The target was a phage head-tail joining protein domain-containing protein from Aureliella helgolandensis, or possibly one domain of it. Its site was a leucine-rich helical face bordered by basic residues, with strands and loops alongside.

Target sequence: MPNAPALTLQKLLWRTLLKTRGVLVTYKATGFLIAELKVVFTRPGEDQVDMSDNFSLVSKQWDVLIDPATLVNPAGTPIEPELGHAITKIDGTVYRVQSGDGSRNCWRWSDGLQTWRRTHTVID

Starting minibinder, 64 residues: QLVENDVEFITEVAMYIKKKNPGLSKIEVLKIAYDKLPAIIGEPMDLSEDEMVERASKKWDAEQ

Backbone model:
């Protein structure tokens, strides 16, 4: 049997979600690209909906779940999502990294175990 | 989205929950797993809970 890490339910949910709903994208960061990054697209939570009365804007908002171990610069140093970054699906759809709450925070942890970066985006 | 992928998610998660909680019934763990997916993706499922649980239950039985 494979050498399984100690799993919590939350880690299992994310692993299984990646397996069943993961999508390959190109992540454009400042000065470099990460090709074939596997991520999960989700809708913002209800608290994100309360930040906007504009239904057209809300319908274009997506959160992108990204494994922090895969979001690294060419030197292998972890990076965080920030304004100016973009995520492109194979079909060419571009999701621009955007602050969800008017602060500098373009992302938040997916859970209390800090499993994945939930990156706030809007369709370009 | 493909219903088959969501059925796989529900089946796999339910089997894990059952392993960790042997006192819960198969149907109980399937319903728990079903509840997780729409909460995470922020979208309703294409099929009802009963239909998805039934399909996942059949997939579970086929994997025995």
């Amino acid at each position: 049997m494979p050498n399984a890490p100690a799993l919590t339910l939350q880690k299992l949910l994310w692993r299984t979600l990646l397996k069943t709903r993961g999508v390959l994208v190109t992540y454009k960061a400042t000065g470099f690209l990460i090709a074939e990054l596997k991520v999960v697209f989700t809708r913002p939570g209800e608290d994100q909906v309360d930040m906007s009365d504009n239904f057209s804007l809300v319908s274009k908002q997506w959160d992108v779940l990204i494994d922090p171990a895969t979001l690294v610069n060419p030197a292998g140093t972890p990076i965080e999502p920030e304004l100016g970054h973009a995520i492109t699906k194979i079909d060419g759809t571009v999701y621009r990294v955007q602050s969800g709450d008017g602060s500098r925070n373009c992302w938040r942890w997916s859970d209390g175990l800090q499993t994945w970066r939930r990156t706030h985006t809007v369709i370009d | 989205q493909l219903v088959e992928n969501d059925v796989e998610f529900i089946t796999e998660v339910a089997m894990y929950i059952k392993k960790k909680n042997p006192g819960l019934s198969k149907i109980e763990v399937l319903k728990i797993a079903y509840d997780k997916l729409p909460a995470i993706i922020g979208e309703p499922m294409d099929l009802s809970e009963d239909e998805m649980v039934e399909r996942a239950s059949k997939k579970w039985d086929a994997e025995q």

All structures and binding outcomes described here were computed, and none was measured.

From the binder's first helix, Phe9, Val13, Tyr16 and Ile17 covered a target strip made of Leu9, Leu12, Leu13, Thr16, Leu17 and Thr20. Binder Asp6 formed a salt bridge with target Arg21, as did binder Glu8 and Glu12 with target Lys19. The binder's second helix contributed Lys36, Ile40 and Ile41. Each step was made from, and compared with, the best design so far, called the baseline.

Step 1, L37V/E43D, was predicted to destabilize the complex severely. Binder Leu37 and Glu43 had only grazed target Leu17 and Arg43, respectively, yet shortening both left no reliable binding pose. Such marginal contacts did not explain the loss.

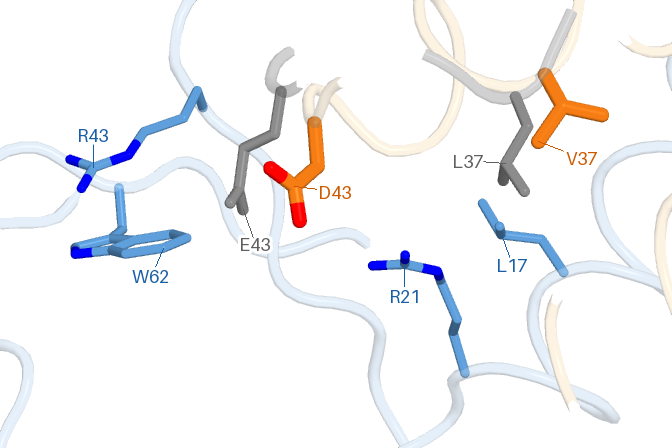
L37V/E43D near target Leu17, Arg21 and Arg43, with old side chains in gray, new ones in orange and target residues in blue. These views use one predicted model apiece and draw its polar contacts as dashes; some don't hold up in repeat predictions, and the text doesn't count them.

In step 2, K36H/I41L increased predicted affinity and became the baseline. Binder His36 lay against target Leu13, as the lysine had. Binder Leu41 kept the contact with target Arg21 and added a backbone hydrogen bond to target Thr42. Leucine's different branching may have let the main chain settle closer, although neither substitution was tested alone.

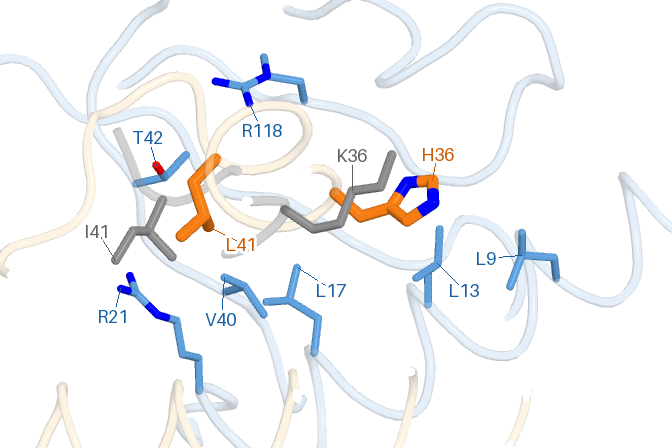
K36H/I41L with target Leu13, Leu17, Arg21 and Thr42.

Step 3 introduced E12Q/V13H, which was expected to hurt binding badly. Binder Glu12 had paired with target Lys19, and binder Val13 had rested on target Leu13 and Thr16. Removing the charge, crowding that patch with a polar ring, or both could explain why the variant had no dependable placement.

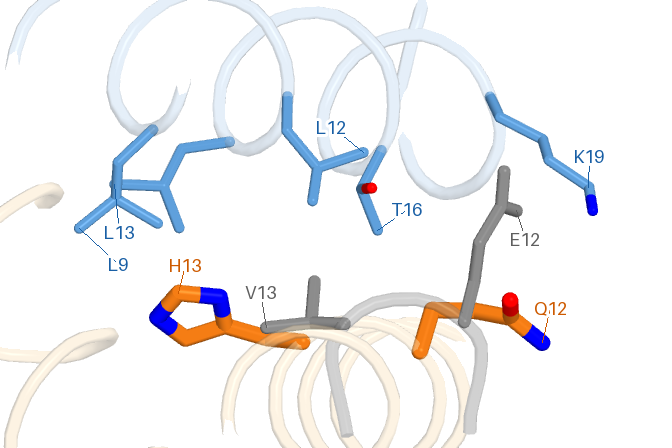
E12Q/V13H beside target Leu13, Thr16 and Lys19.

With L41K in step 4, predicted affinity fell sharply. Binder Leu41 had leaned on target Arg21, whose long side chain offers a nonpolar stem. Lysine probably brought an unfavorable positive charge to this basic region, and no convincing complex emerged.

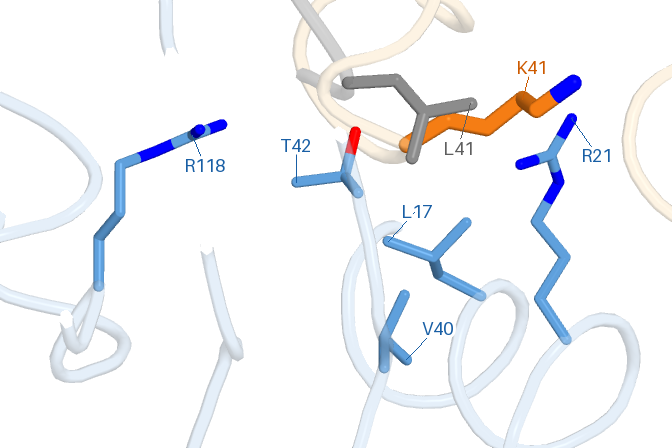
L41K among target Leu17, Arg21, Thr42 and Arg118.

E8P/Y16E, in step 5, was predicted to be strongly destabilizing. Binder Glu8 had engaged target Lys19 and Thr20, while binder Tyr16 had covered target Leu9 and Leu12. The new pose was uncertain, but proline could have distorted the helix, and glutamate would be a poor cover for two leucines.

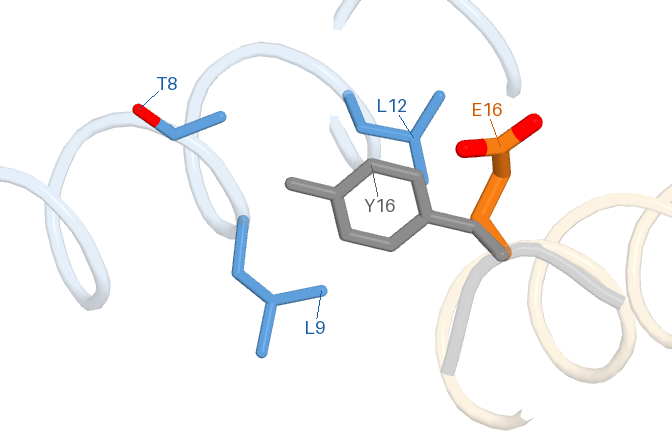
Y16E facing target Thr8, Leu9 and Leu12.

Step 6 tested E12F/L41N and gave a large decrease in predicted affinity, with no trustworthy docking. Phenylalanine could not reproduce binder Glu12's salt bridge to target Lys19, and asparagine offered target Arg21 less nonpolar surface than leucine had. Either might have been responsible.

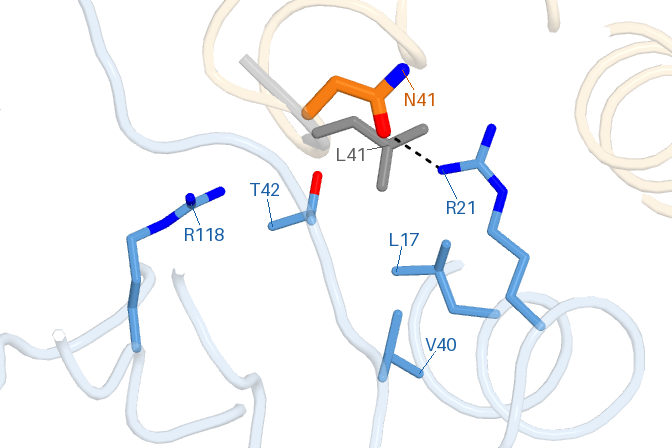
L41N near target Leu17, Arg21 and Thr42.

In step 7, L41E was expected to hurt considerably. An acid might seem a natural partner for target Arg21, but the leucine's packing gave way to an unresolved interface. Since both charges had now fared poorly, this binder position appeared to need nonpolar contact.

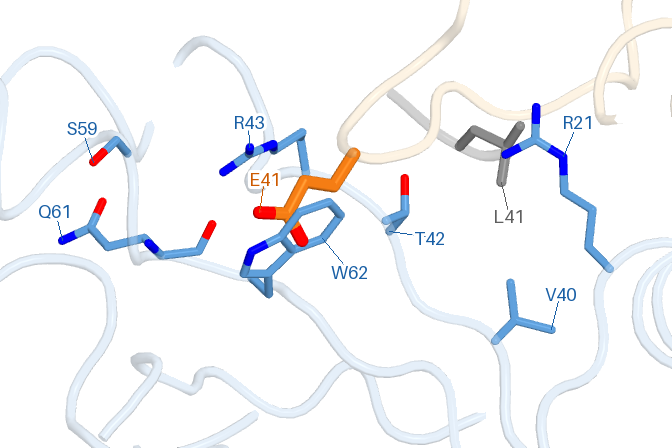
L41E with target Arg21, Val40, Thr42 and Arg43.

The substitutions of step 8, H36V/I40K, greatly lowered predicted affinity. Both original binder residues had touched target Leu13, and the backbone of binder Ile40 had hydrogen-bonded to target Arg118. The variant could not be placed with confidence, perhaps because lysine is costly to bury against leucine, though the valine may also have contributed.

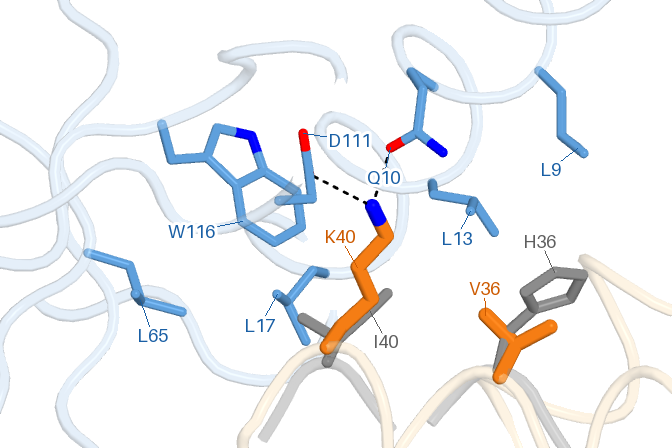
H36V/I40K near target Leu9, Leu13 and Leu17.

Step 9, E12R/V13A, was predicted to destabilize the complex markedly, leaving its arrangement in doubt. Arginine put a like charge where binder Glu12 had attracted target Lys19. Alanine presumably filled less of the space that binder Val13 had occupied against target Leu13 and Thr16.

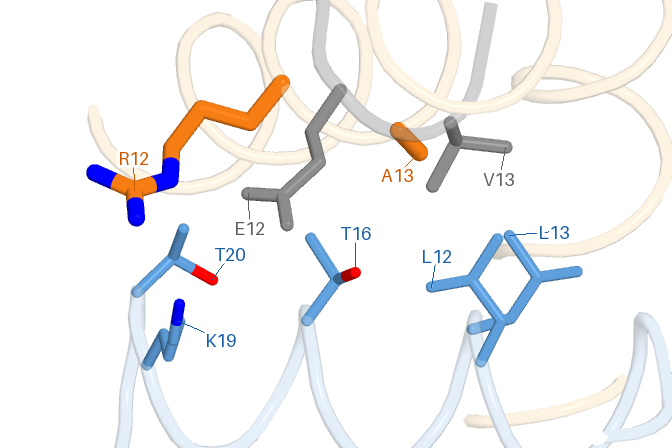
E12R/V13A opposite target Leu13, Thr16 and Lys19.

For E43R, in step 10, predicted affinity dropped steeply and no clear pose remained. Binder Glu43, in a loop, had made only glancing contact with target Arg21, Thr42 and Arg43. Lost packing therefore explained little, but repulsion from the two target arginines was plausible.

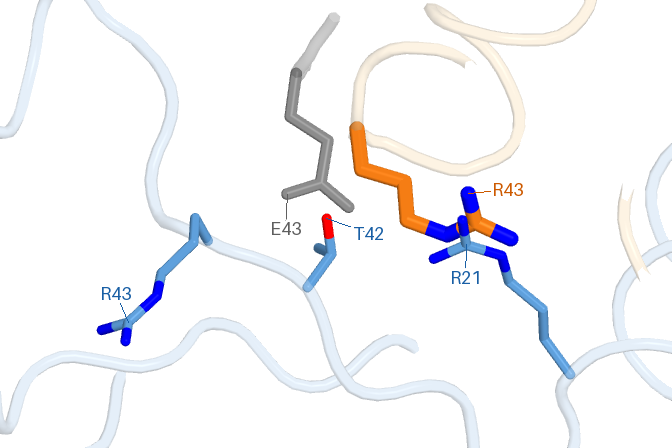
E43R beside target Arg21, Thr42 and Arg43.

Step 11 brought F9M/E43D, expected to be very damaging. The ring of binder Phe9 had spanned target Leu13, Thr16, Leu17 and Thr20, a surface that flexible methionine may have covered less well. No reliable complex was obtained, and the effect of shortening the lightly engaged binder Glu43 could not be separated.

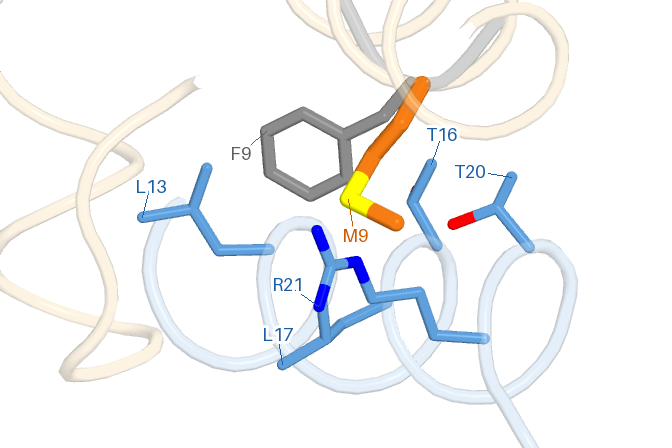
F9M against target Leu13, Thr16, Leu17 and Thr20.

In step 12, F9P alone caused a major decrease in predicted affinity and left the binding mode undefined. Proline removed the binder's ring from the middle of the target's helical face and, lacking a backbone amide hydrogen, probably disturbed the binder's first helix too.

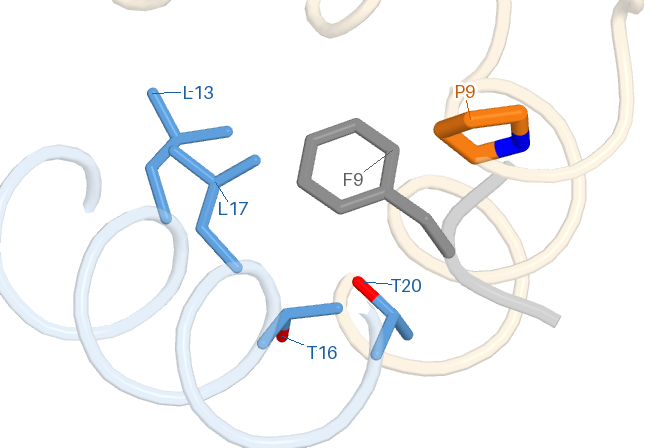
F9P with target Leu13, Thr16, Leu17 and Thr20.

L41A, in step 13, was predicted to destabilize the complex substantially. Binder Leu41 had contacted target Arg21 and hydrogen-bonded to target Thr42, whereas the alanine merely brushed target Arg43. Alanine has the same backbone groups, so the larger side chain had probably helped hold them in position.

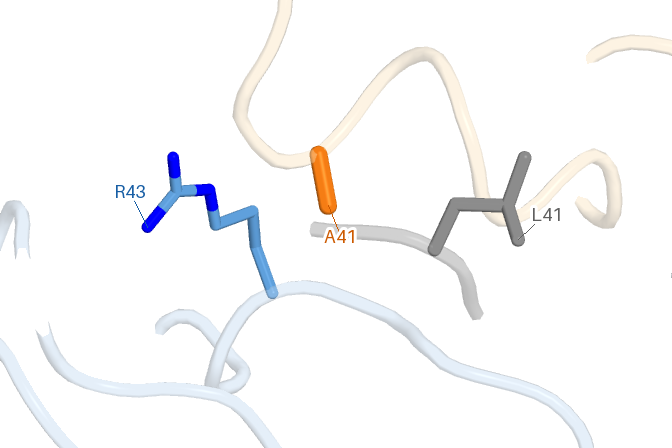
L41A near target Arg43.

Step 14 introduced E8Y/F9L, and predicted affinity was far lower. Tyrosine removed the charge that had paired binder Glu8 with target Lys19, while leucine lacked the broad ring that binder Phe9 had laid on the target helix. With no dependable structure, neither loss could be singled out.

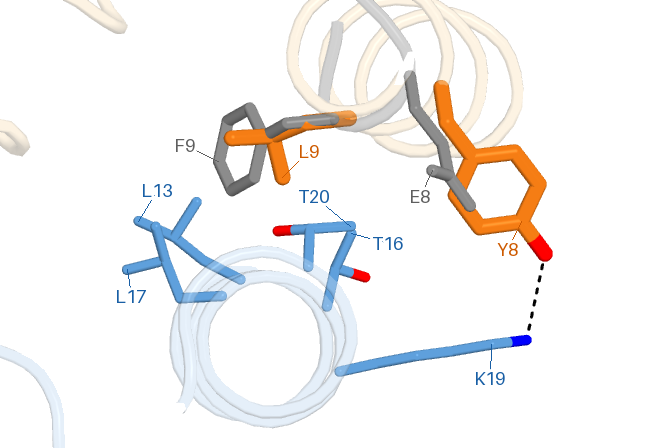
E8Y/F9L alongside target Leu13, Leu17, Lys19 and Thr20.

Step 15, N5A, was expected to help and was carried into the baseline. Binder Ala5 still touched target Thr20 but gave up the asparagine's hydrogen bond to that residue's backbone. The backbone bond from binder Ile40 to target Arg118 also disappeared. These losses did not explain the gain, which may have reflected alanine's stronger preference for a helix.

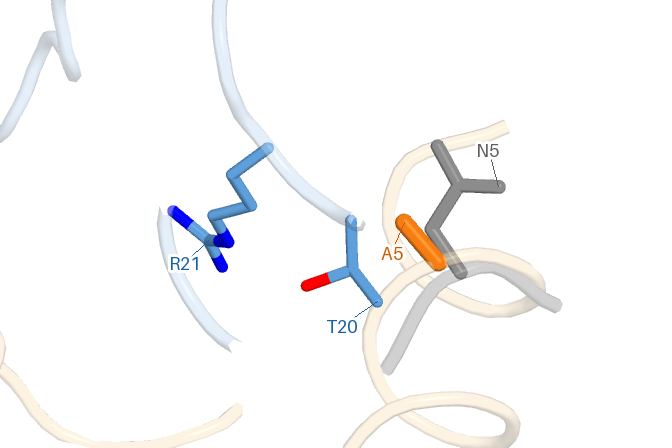
N5A next to target Thr20 and Arg21.

In step 16, F9R/L41M sharply reduced predicted affinity and yielded no credible pose. In this baseline, binder Leu41 lay against target Leu17 and Arg21, with backbone hydrogen bonds to target Thr42 and Arg118. Methionine may have altered that fit, but exchanging binder Phe9 for a charge against target Leu13 and Leu17 could have sufficed.

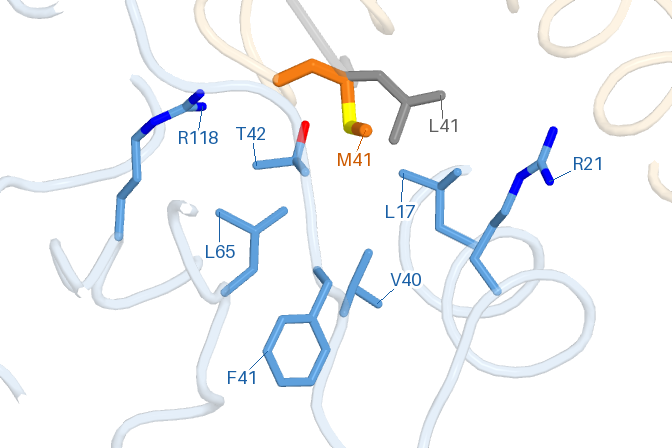
L41M among target Leu17, Arg21, Thr42 and Arg118.

E8Q/F9L, in step 17, was expected to hurt severely. Binder Glu8 by then touched target Thr20 without a salt bridge, so glutamine seemed a mild change. Suspicion for the ill-defined interface fell on the removal of binder Phe9's ring, shared with step 14, although F9L was never isolated.

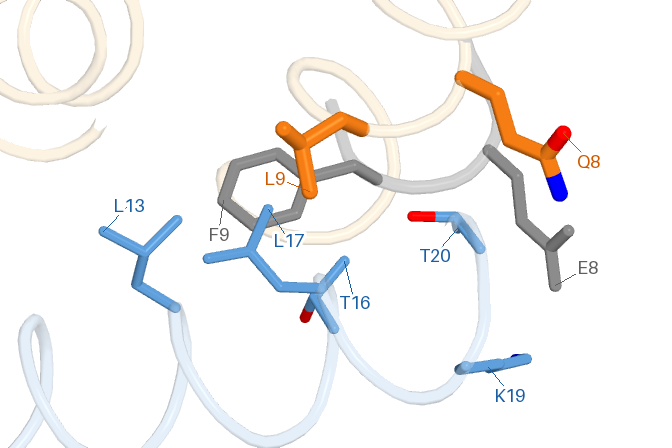
E8Q/F9L facing target Leu13, Leu17, Lys19 and Thr20.

Step 18, K20E/I40M, was predicted to stabilize the complex and was retained. Binder Met40 kept the isoleucine's contacts with target Leu13 and Trp14 and also reached target Leu17, while binder Ile17 regained contact with target Leu9. Neither lysine nor glutamate at binder position 20 engaged the target steadily. Methionine's reach was a plausible cause, but an indirect effect of K20E could not be excluded.

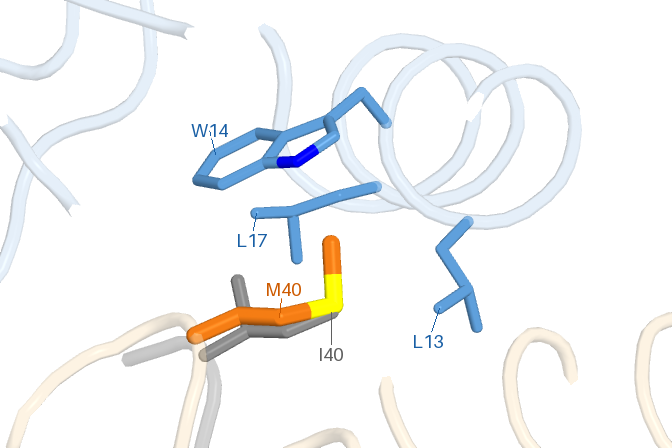
I40M against target Leu13, Trp14 and Leu17.

The best design overall carried N5A/K20E/K36H/I40M/I41L, with a confidently modelled interface and far higher predicted affinity than the start.

Final sequence: QLVEADVEFITEVAMYIKKENPGLSKIEVLKIAYDHLPAMLGEPMDLSEDEMVERASKKWDAEQ

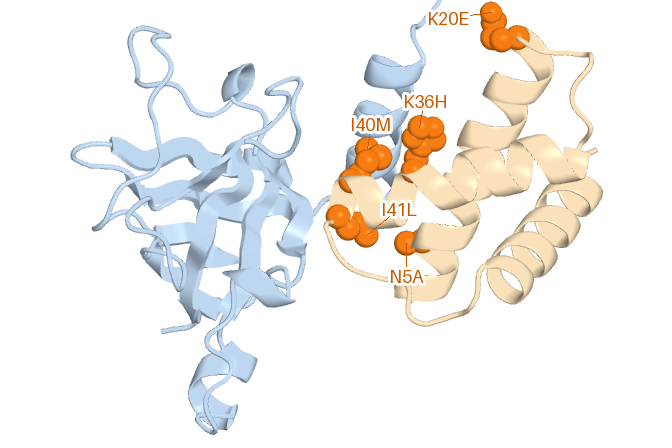
The whole final complex, with the target in pale blue, the binder in pale orange and side chains that differ from the start as orange spheres.

Overall, the predictions favored a binder that covered the target's leucines with nonpolar side chains. On the binder's first helix, this meant an aromatic Phe9 at the center, compact Val13 beside it, Tyr16 and Ile17 toward target Leu9, and a small, helix-forming Ala5 at the edge. Much of that evidence came from paired substitutions. On the binder's second helix, the favored set was His36 against target Leu13, a long nonpolar Met40 across target Leu13, Trp14 and Leu17, and a bulky aliphatic Leu41 whose backbone met target Thr42 and Arg118.

Around this core, the predictions favored acids facing the target's basic rim: binder Asp6 at target Arg21, binder Glu12 at target Lys19, and binder Glu43, which ended up hydrogen-bonded to target Thr42 and the backbone of target Arg43. On the binder, they argued against a lysine, glutamate or alanine at position 41, a positive charge at 43 and proline at 9. Less directly, they also disfavored any loss of the ring at 9 or the acid at 12, and charged or polar replacements at 13, 16 and 40.